# Shaping a nanobody against PerC

The surface covered by the starting nanobody on PerC, a protein from Escherichia coli O111:H-, combines an exposed N-terminal strand with a neighbouring patch of hydrophobic and charged side chains.

Target sequence: MEIRDKKAKYLEEKGFYRRAADRWAEIMVLLSSDAERKLAAQKRAFCINKSLRNNLQADNYSDIKQGVYKAYKKMGLVNEKIFRNYKEN

Starting nanobody: QVQLQESGGGLVQAGGSLRLSCAASGFTFSITYDGWYRQAPGKEREFVAWINSDGSTNYADSVKGRFTISRDNAKNTVYLQMNSLKPEDTAVYYCARLRLFEDFEIIYWGQGTQVTVSS

This is the structural model for those sequences.
């Protein structure tokens, strides 16, 4: 048994896992069989887990820190600990 | 729980005929399509034929005129009559049942039955 949904497939291919998870939740509501609902719930859980990993991977380059880190790299500094002392210059 | 079980596969000489059956159980009626797919070694699974709830049919070009899909609603069974078999028809044949929703679908697959056509 497999569920084919073009919207979820597109979102997953683009890496929009939070939106893909929301789509699987919408599909779950339309299903009446426990086996079908369980499969959709597994698909949703996979997308939630992928969304969390993408967020953790992006935290080092979040909007809060990304501008500062990019300026550090443009100056050719390879050691991020030296970056903290760089502001005195 | 939906279950599909294929039967009728086997070894046959080129030019021969086989009739595949797919018995379904545990299925609740909705708008559905029943179909046959096949997969040869080292190849992707390919469409062969389908029949919808109104009895209309569609076939892959490679099997038109040789294969006929039909359904017996009283037995909840779908058939594939395969005539004028060729060695290139050798594959595992899977029946499938599609349950259609407005904007997504669920596909139930059978276990597969081997068809081997010798030259």

Numbering is sequential along each chain, not by an antibody scheme. The binder's third complementarity-determining region (CDR3) pairs with target Glu2 to Arg4 and reaches target Ile27, Leu30, Leu31 and Glu36. Every structure and effect on binding described here is computed, not measured. Each mutant carries replacements in the binder and is compared with the parent, the best design so far.

## 1. What does asparagine in place of Arg99 do?

Predicted affinity is far lower. Arg99 in CDR3 forms a salt bridge with target Glu36, which the shorter, neutral asparagine cannot reproduce. The mutant has no reliable modelled placement, suggesting that this charge pair anchors the loop.

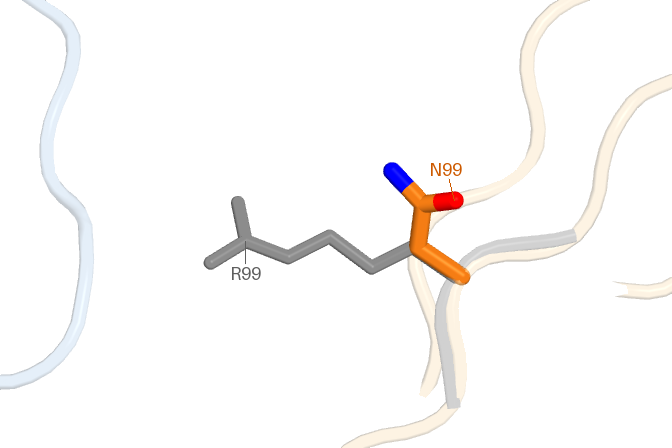
Asparagine (orange) in place of Arg99 (gray), with the old binder overlaid on the new pose and no target residue (otherwise blue) near enough to draw. The close-ups each come from a single predicted structure, whose polar contacts are dashed; only those that persist from model to model count as bonds in the text.

## 2. What follows from histidine, asparagine, glutamate and tyrosine in place of Arg99, Phe101, Asp103 and Glu105?

Together they are predicted to diminish binding sharply. In the parent, Phe101 rests on target Leu31, and the other three CDR3 residues form salt bridges with target Glu36, Lys7, Arg23 and Arg4. No convincing complex emerges, and losing Arg99 may be reason enough.

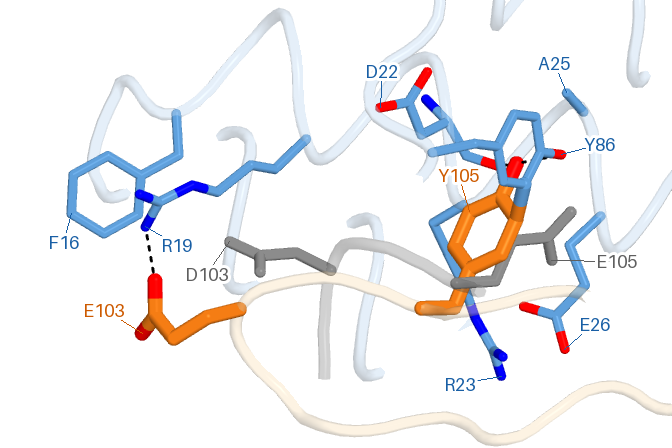
Tyrosine in place of Glu105 and glutamate in place of Asp103, overlaid, with target residues including Arg19, Asp22 and Arg23.

## 3. How does arginine in place of Leu98 fare?

It is predicted to be tolerated, and the parent stays. Leu98 in CDR3 has no consistent partner, whereas arginine lies near the likewise positive target Arg4. The binder also loses contacts with target Ile3, Lys7 and Leu31, at no evident net cost.

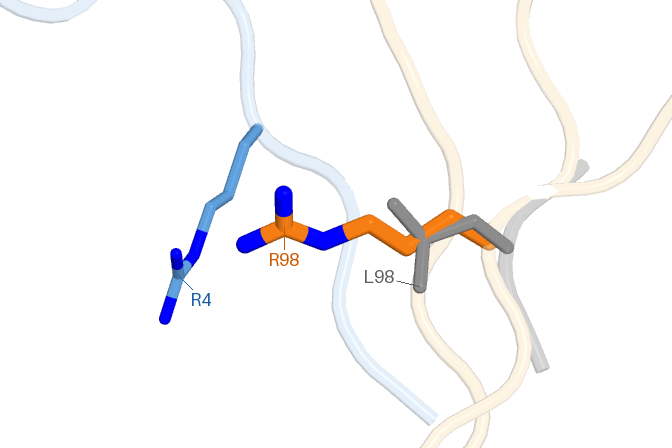
Arginine in place of Leu98, with target Arg4.

## 4. What about aspartate, glycine, proline and valine in place of Tyr33, Ser56, Glu102 and Ile106?

Predicted affinity is about the same, so the set is not kept. The first three positions, one in each CDR, go from no steady contact to grazing the target's C-terminal tail. Val106 retains target Met1 and Ile3 but loses Glu36 as the binder shifts. Individual gains and losses may cancel.

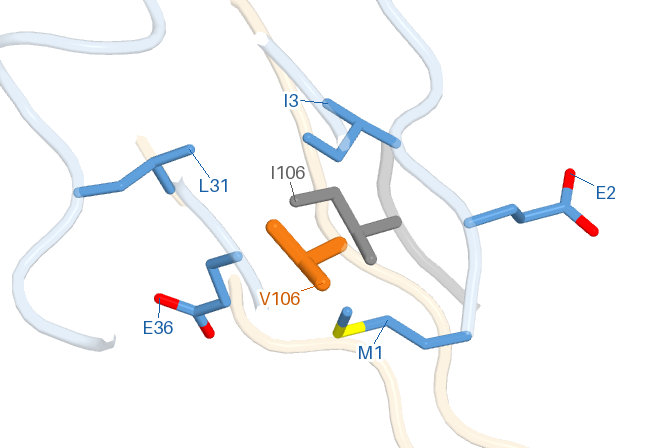
Valine in place of Ile106, overlaid, with target Met1, Glu2, Ile3, Leu31 and Glu36.

## 5. What comes of tryptophan, glutamate, asparagine and tryptophan in place of Phe101, Asp103, Phe104 and Ile107?

This CDR3 combination is predicted to be severely damaging, with no dependable bound arrangement. The parent's Phe104 nestles among target Ile3, Asp5, Ile27, Leu30 and Leu31. Polar asparagine probably suits that largely hydrophobic patch poorly, but the other three replacements also alter contacting residues and may share the blame.

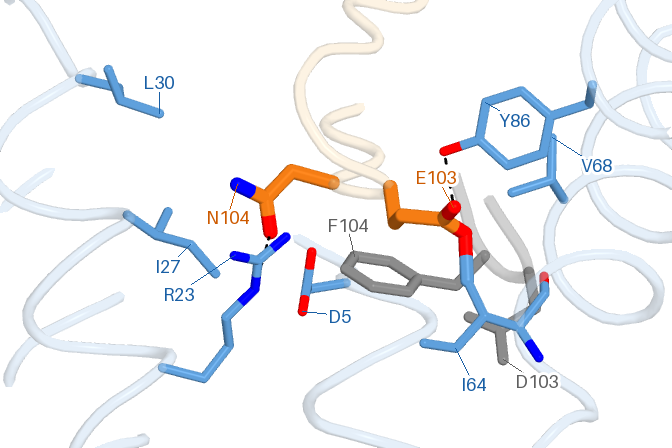
Asparagine in place of Phe104 and glutamate in place of Asp103, overlaid, with target residues including Asp5, Arg23, Ile27 and Leu30.

## 6. What does valine in place of Ile106 do alone?

Predicted affinity increases, and this mutant becomes the parent. One carbon smaller, valine still lies against target Met1 and Glu36 but gives up Ile3. The binder shifts, and its Tyr108 now packs against target Glu36, so the smaller side chain may let CDR3 settle more comfortably.

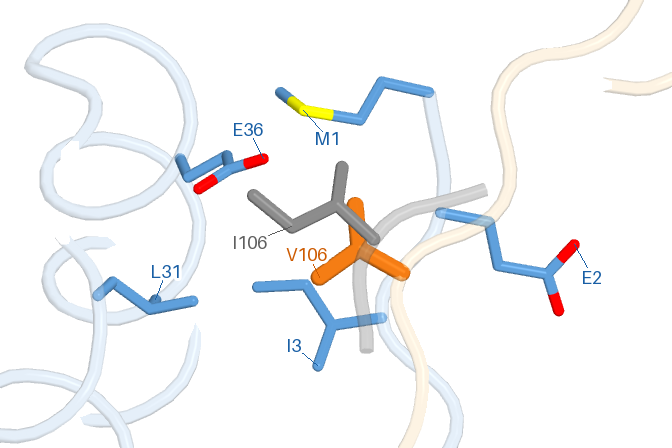
Valine in place of Ile106, overlaid, among target Met1, Glu2, Ile3, Leu31 and Glu36.

## 7. How does proline in place of Glu102 fare?

Predicted affinity hardly changes, and the parent stays. Neither residue holds a steady target contact, although binder Val106 regains target Ile3. This part of CDR3 appears to accept both a lost charge and a stiffer backbone.

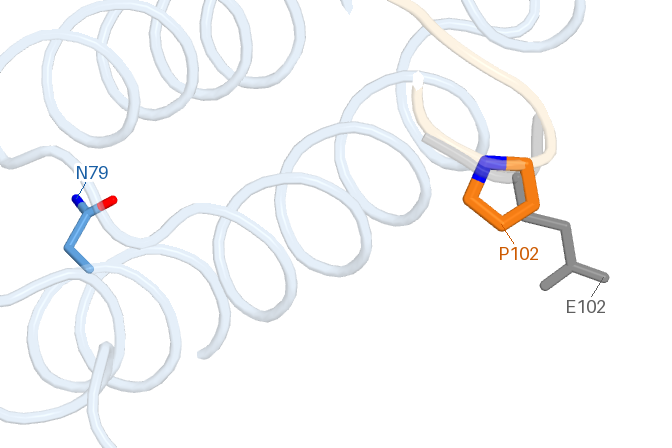
Proline in place of Glu102, with target Asn79.

## 8. What about threonine, asparagine, aspartate and arginine in place of Ser53, Ser56, Asn58 and Leu98?

The set is predicted to be slightly advantageous, and all four are carried forward. The three new CDR2 residues make no lasting contact, whereas Asn58 brushes target Phe83 and Tyr86. Arg98 again approaches target Arg4, against which binder Glu105 stops packing. These contacts do not explain the gain.

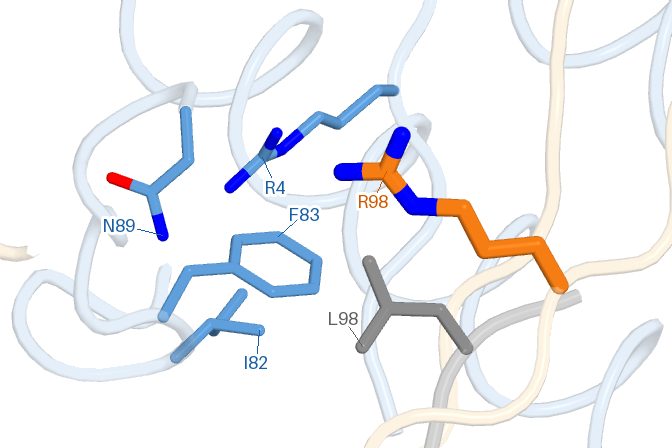
Arginine in place of Leu98, with target Arg4, Ile82, Phe83 and Asn89.

## 9. What happens with valine in place of Thr32?

Predicted affinity decreases. Neither side chain at this CDR1 position steadily touches the target, yet the binder moves and its Trp109 gains packing against target Glu2. Exchanging a hydroxyl for a methyl may disturb the loop, but the contacts offer no clear cause.

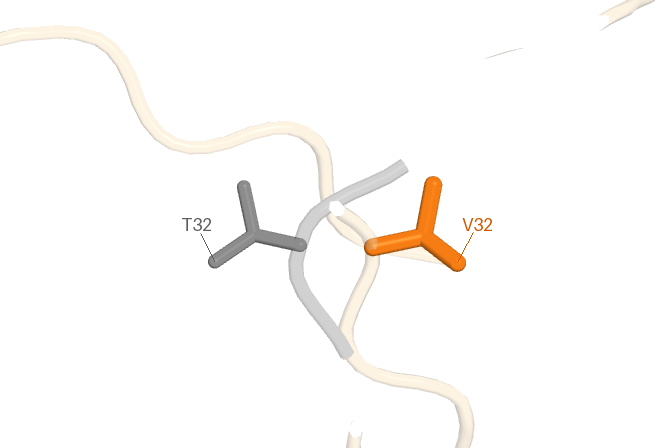
Valine in place of Thr32, with no target residue near enough to draw.

## 10. What does aspartate in place of Ile107 do?

It is predicted to diminish binding. Ile107 in CDR3 shares a backbone hydrogen bond with target Glu2 and leans on target Arg4. Aspartate keeps the bond and trades the packing for a salt bridge, but brings negative charge beside Glu2. Repulsion and lost packing plausibly outweigh the new attraction.

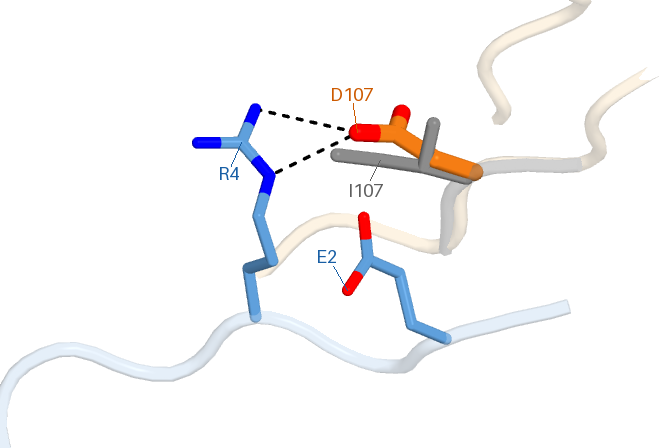
Aspartate in place of Ile107, with target Glu2 and Arg4.

## 11. How does histidine in place of Ile107 fare?

Predicted affinity is lower. Histidine preserves the backbone bond and lies against both Glu2 and Arg4 of the target, but the binder shifts and its Tyr108 loses packing with target Glu36. A flat, polar ring may support the paired strand less well than isoleucine.

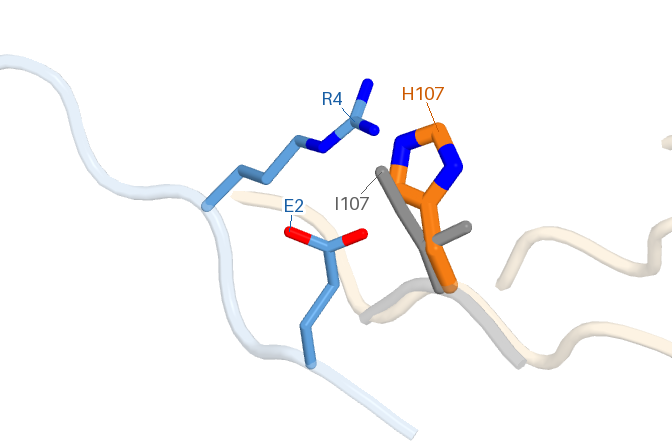
Histidine in place of Ile107, with target Glu2 and Arg4.

## 12. What about threonine in place of Ile107?

The replacement is predicted to be damaging. The backbone bond survives, but packing against target Arg4 disappears at this position, and binder Asp103 loses its salbridge partner, target Arg23, despite new contacts elsewhere. Threonine shares isoleucine's strand-favoring beta branch, so hydrophobic bulk probably matters too.

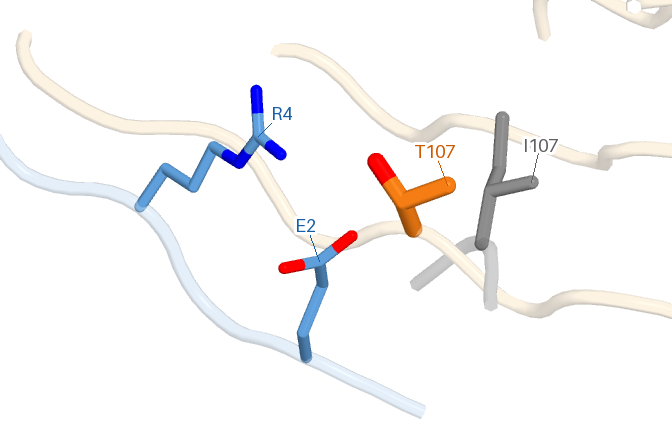
Threonine in place of Ile107, with target Glu2 and Arg4.

## 13. What follows from glutamate in place of Arg98?

Predicted affinity decreases. Reversing the charge removes a potential repulsion from target Arg4, yet glutamate finds no steady partner. The binder repositions, with its Trp50 meeting target Asn89 and its Asp54 pairing with target Lys87. These additions leave the decrease unexplained.

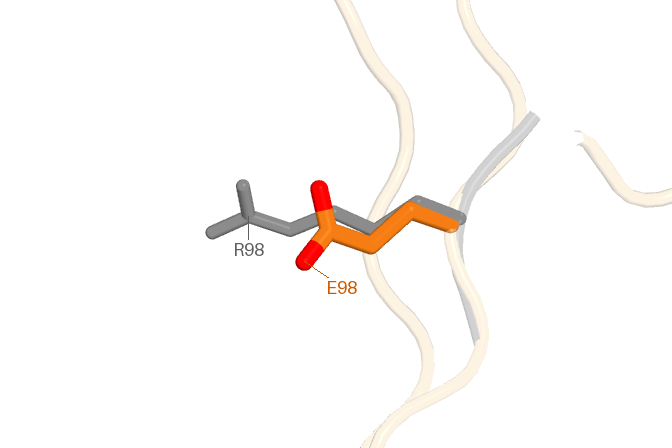
Glutamate in place of Arg98, overlaid, with no target residue near enough to draw.

## 14. What happens with aspartate in place of Asn52?

It is predicted to boost binding, and the mutant becomes the parent. Neither residue at this CDR2 position has a consistent target contact. As the binder shifts, its framework Tyr37 and Arg45 gain hydrogen bonds to target Tyr86 and Asn89 respectively, although Arg45 also nears the positive target Arg4. The benefit seems indirect, through engagement of the target's tail.

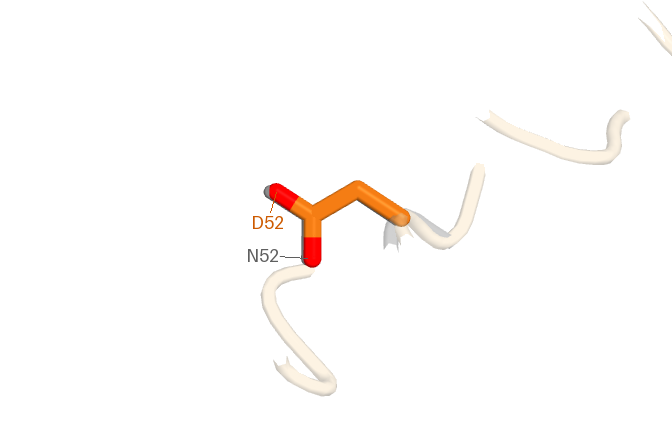
Aspartate in place of Asn52, overlaid, with no target residue near enough to draw.

## 15. What does tryptophan in place of Ile107 do?

Predicted affinity is lower. Tryptophan keeps isoleucine's contacts with target Glu2 and Arg4, but binder Tyr33 and Tyr37 lose their hold on target Tyr86. The bulky ring may nudge the binder away from its fit with the tail.

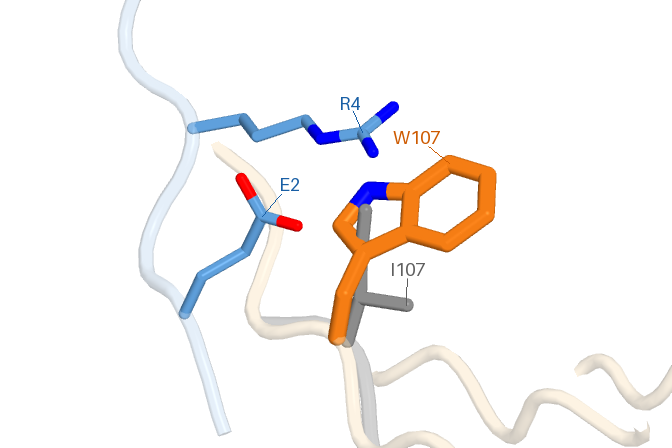
Tryptophan in place of Ile107, with target Glu2 and Arg4.

## 16. What comes of aspartate, tyrosine and two prolines in place of Tyr33, Arg98, Leu100 and Glu102?

Predicted affinity decreases steeply. Tyr33's packing with target Tyr86 is lost, along with Leu100's against target Ile82 and Tyr86, and Arg98's hydrogen bond to the backbone of target Glu88. Tyr98 only grazes target Arg4, and the other new residues find no steady partner. Releasing the tail is a likely cause, though no single replacement can be blamed.

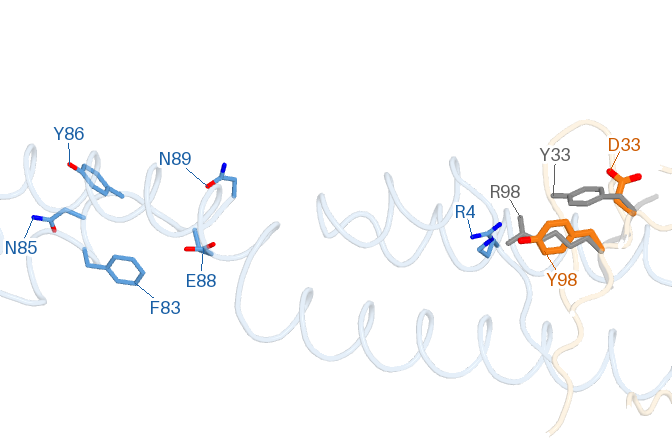
Tyrosine in place of Arg98 and aspartate in place of Tyr33, with target residues including Arg4, Tyr86 and Glu88.

## 17. How does tryptophan in place of Glu105 fare?

It is predicted to be strongly damaging. The backbone hydrogen bond with target Arg4 persists, but the binder shifts and its Tyr33 and Tyr37 let go of target Tyr86. Added bulk and the loss of negative charge beside Arg4 may both contribute.

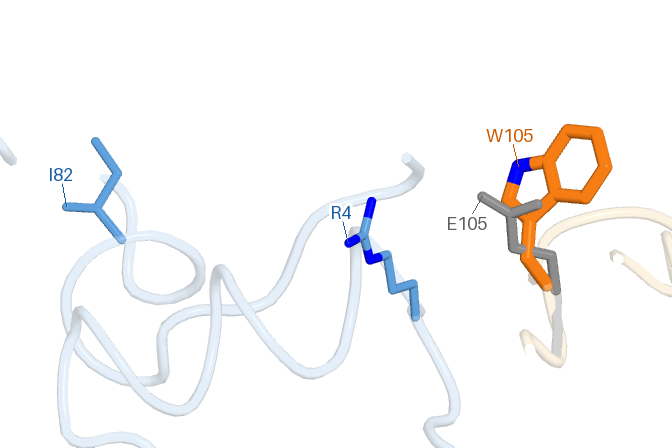
Tryptophan in place of Glu105, with target Arg4 and Ile82.

## 18. What about arginine, asparagine, isoleucine and arginine in place of Trp50, Glu102, Glu105 and Tyr108?

Predicted affinity is far lower, and the mutant cannot be placed with confidence. In the parent, Trp50 in CDR2 rests on target Tyr86, while Tyr108 covers target Met1 and hydrogen-bonds to target Glu36. Flexible, charged arginines probably substitute poorly for these rings, although the four effects cannot be separated.

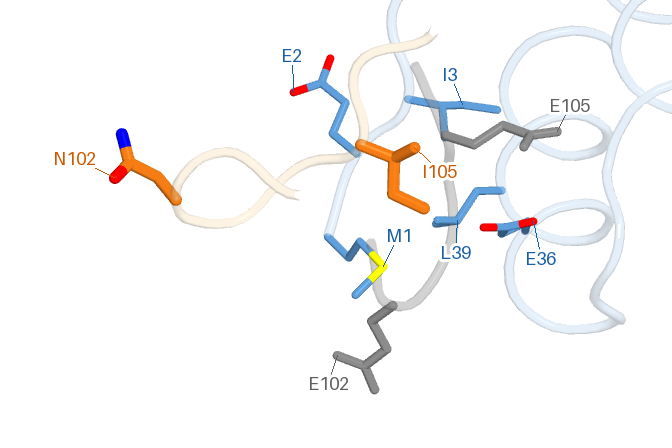
Isoleucine in place of Glu105 and asparagine in place of Glu102, overlaid, with target Met1, Glu2, Ile3, Glu36 and Leu39.

## What PerC wants from a binder

The best design is mutant 14, carrying Asp52, Thr53, Asn56, Asp58, Arg98 and Val106. Its predicted affinity is far higher than the starting nanobody's, and its interface is modelled with confidence.

Final sequence: QVQLQESGGGLVQAGGSLRLSCAASGFTFSITYDGWYRQAPGKEREFVAWIDTDGNTDYADSVKGRFTISRDNAKNTVYLQMNSLKPEDTAVYYCARRRLFEDFEVIYWGQGTQVTVSS

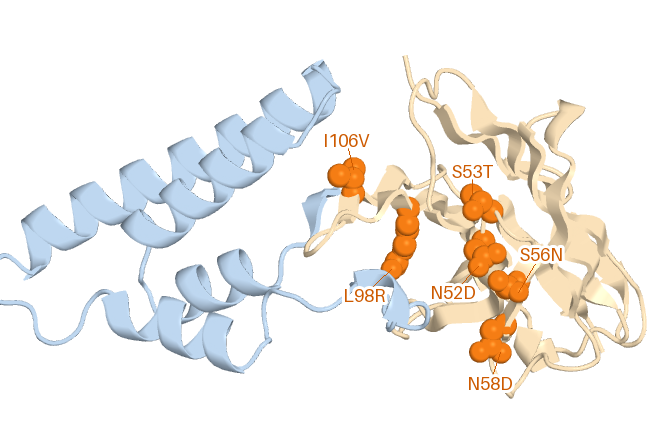
The final complex, with the target pale blue, the binder pale orange and side chains that differ from the start as orange spheres.

The predictions favor a CDR3 that pairs with the target's N-terminal strand through the backbones of binder positions 105 and 107. They prefer glutamate to tryptophan at 105, compact valine at 106, and hydrophobic, branched isoleucine at 107. Positive Arg99 appears essential opposite target Glu36. The binder's aromatic Phe101, Phe104 and Tyr108 cover the adjoining hydrophobic surface, though none is tested alone.

The favored design also holds the target's tail, with binder Tyr33, Trp50 and Leu100 around target Tyr86 and binder Asp58 paired with target Lys87. Aspartate at binder position 52 seems to help without a direct contact.

The predictions argue against removing the binder's Arg99, stripping several hydrophobic contacts at once, or putting polar or bulky residues at 107, glutamate at 98 or valine at 32. A replacement that preserves its own contacts can still lower predicted affinity, so the whole interface needs checking after each one.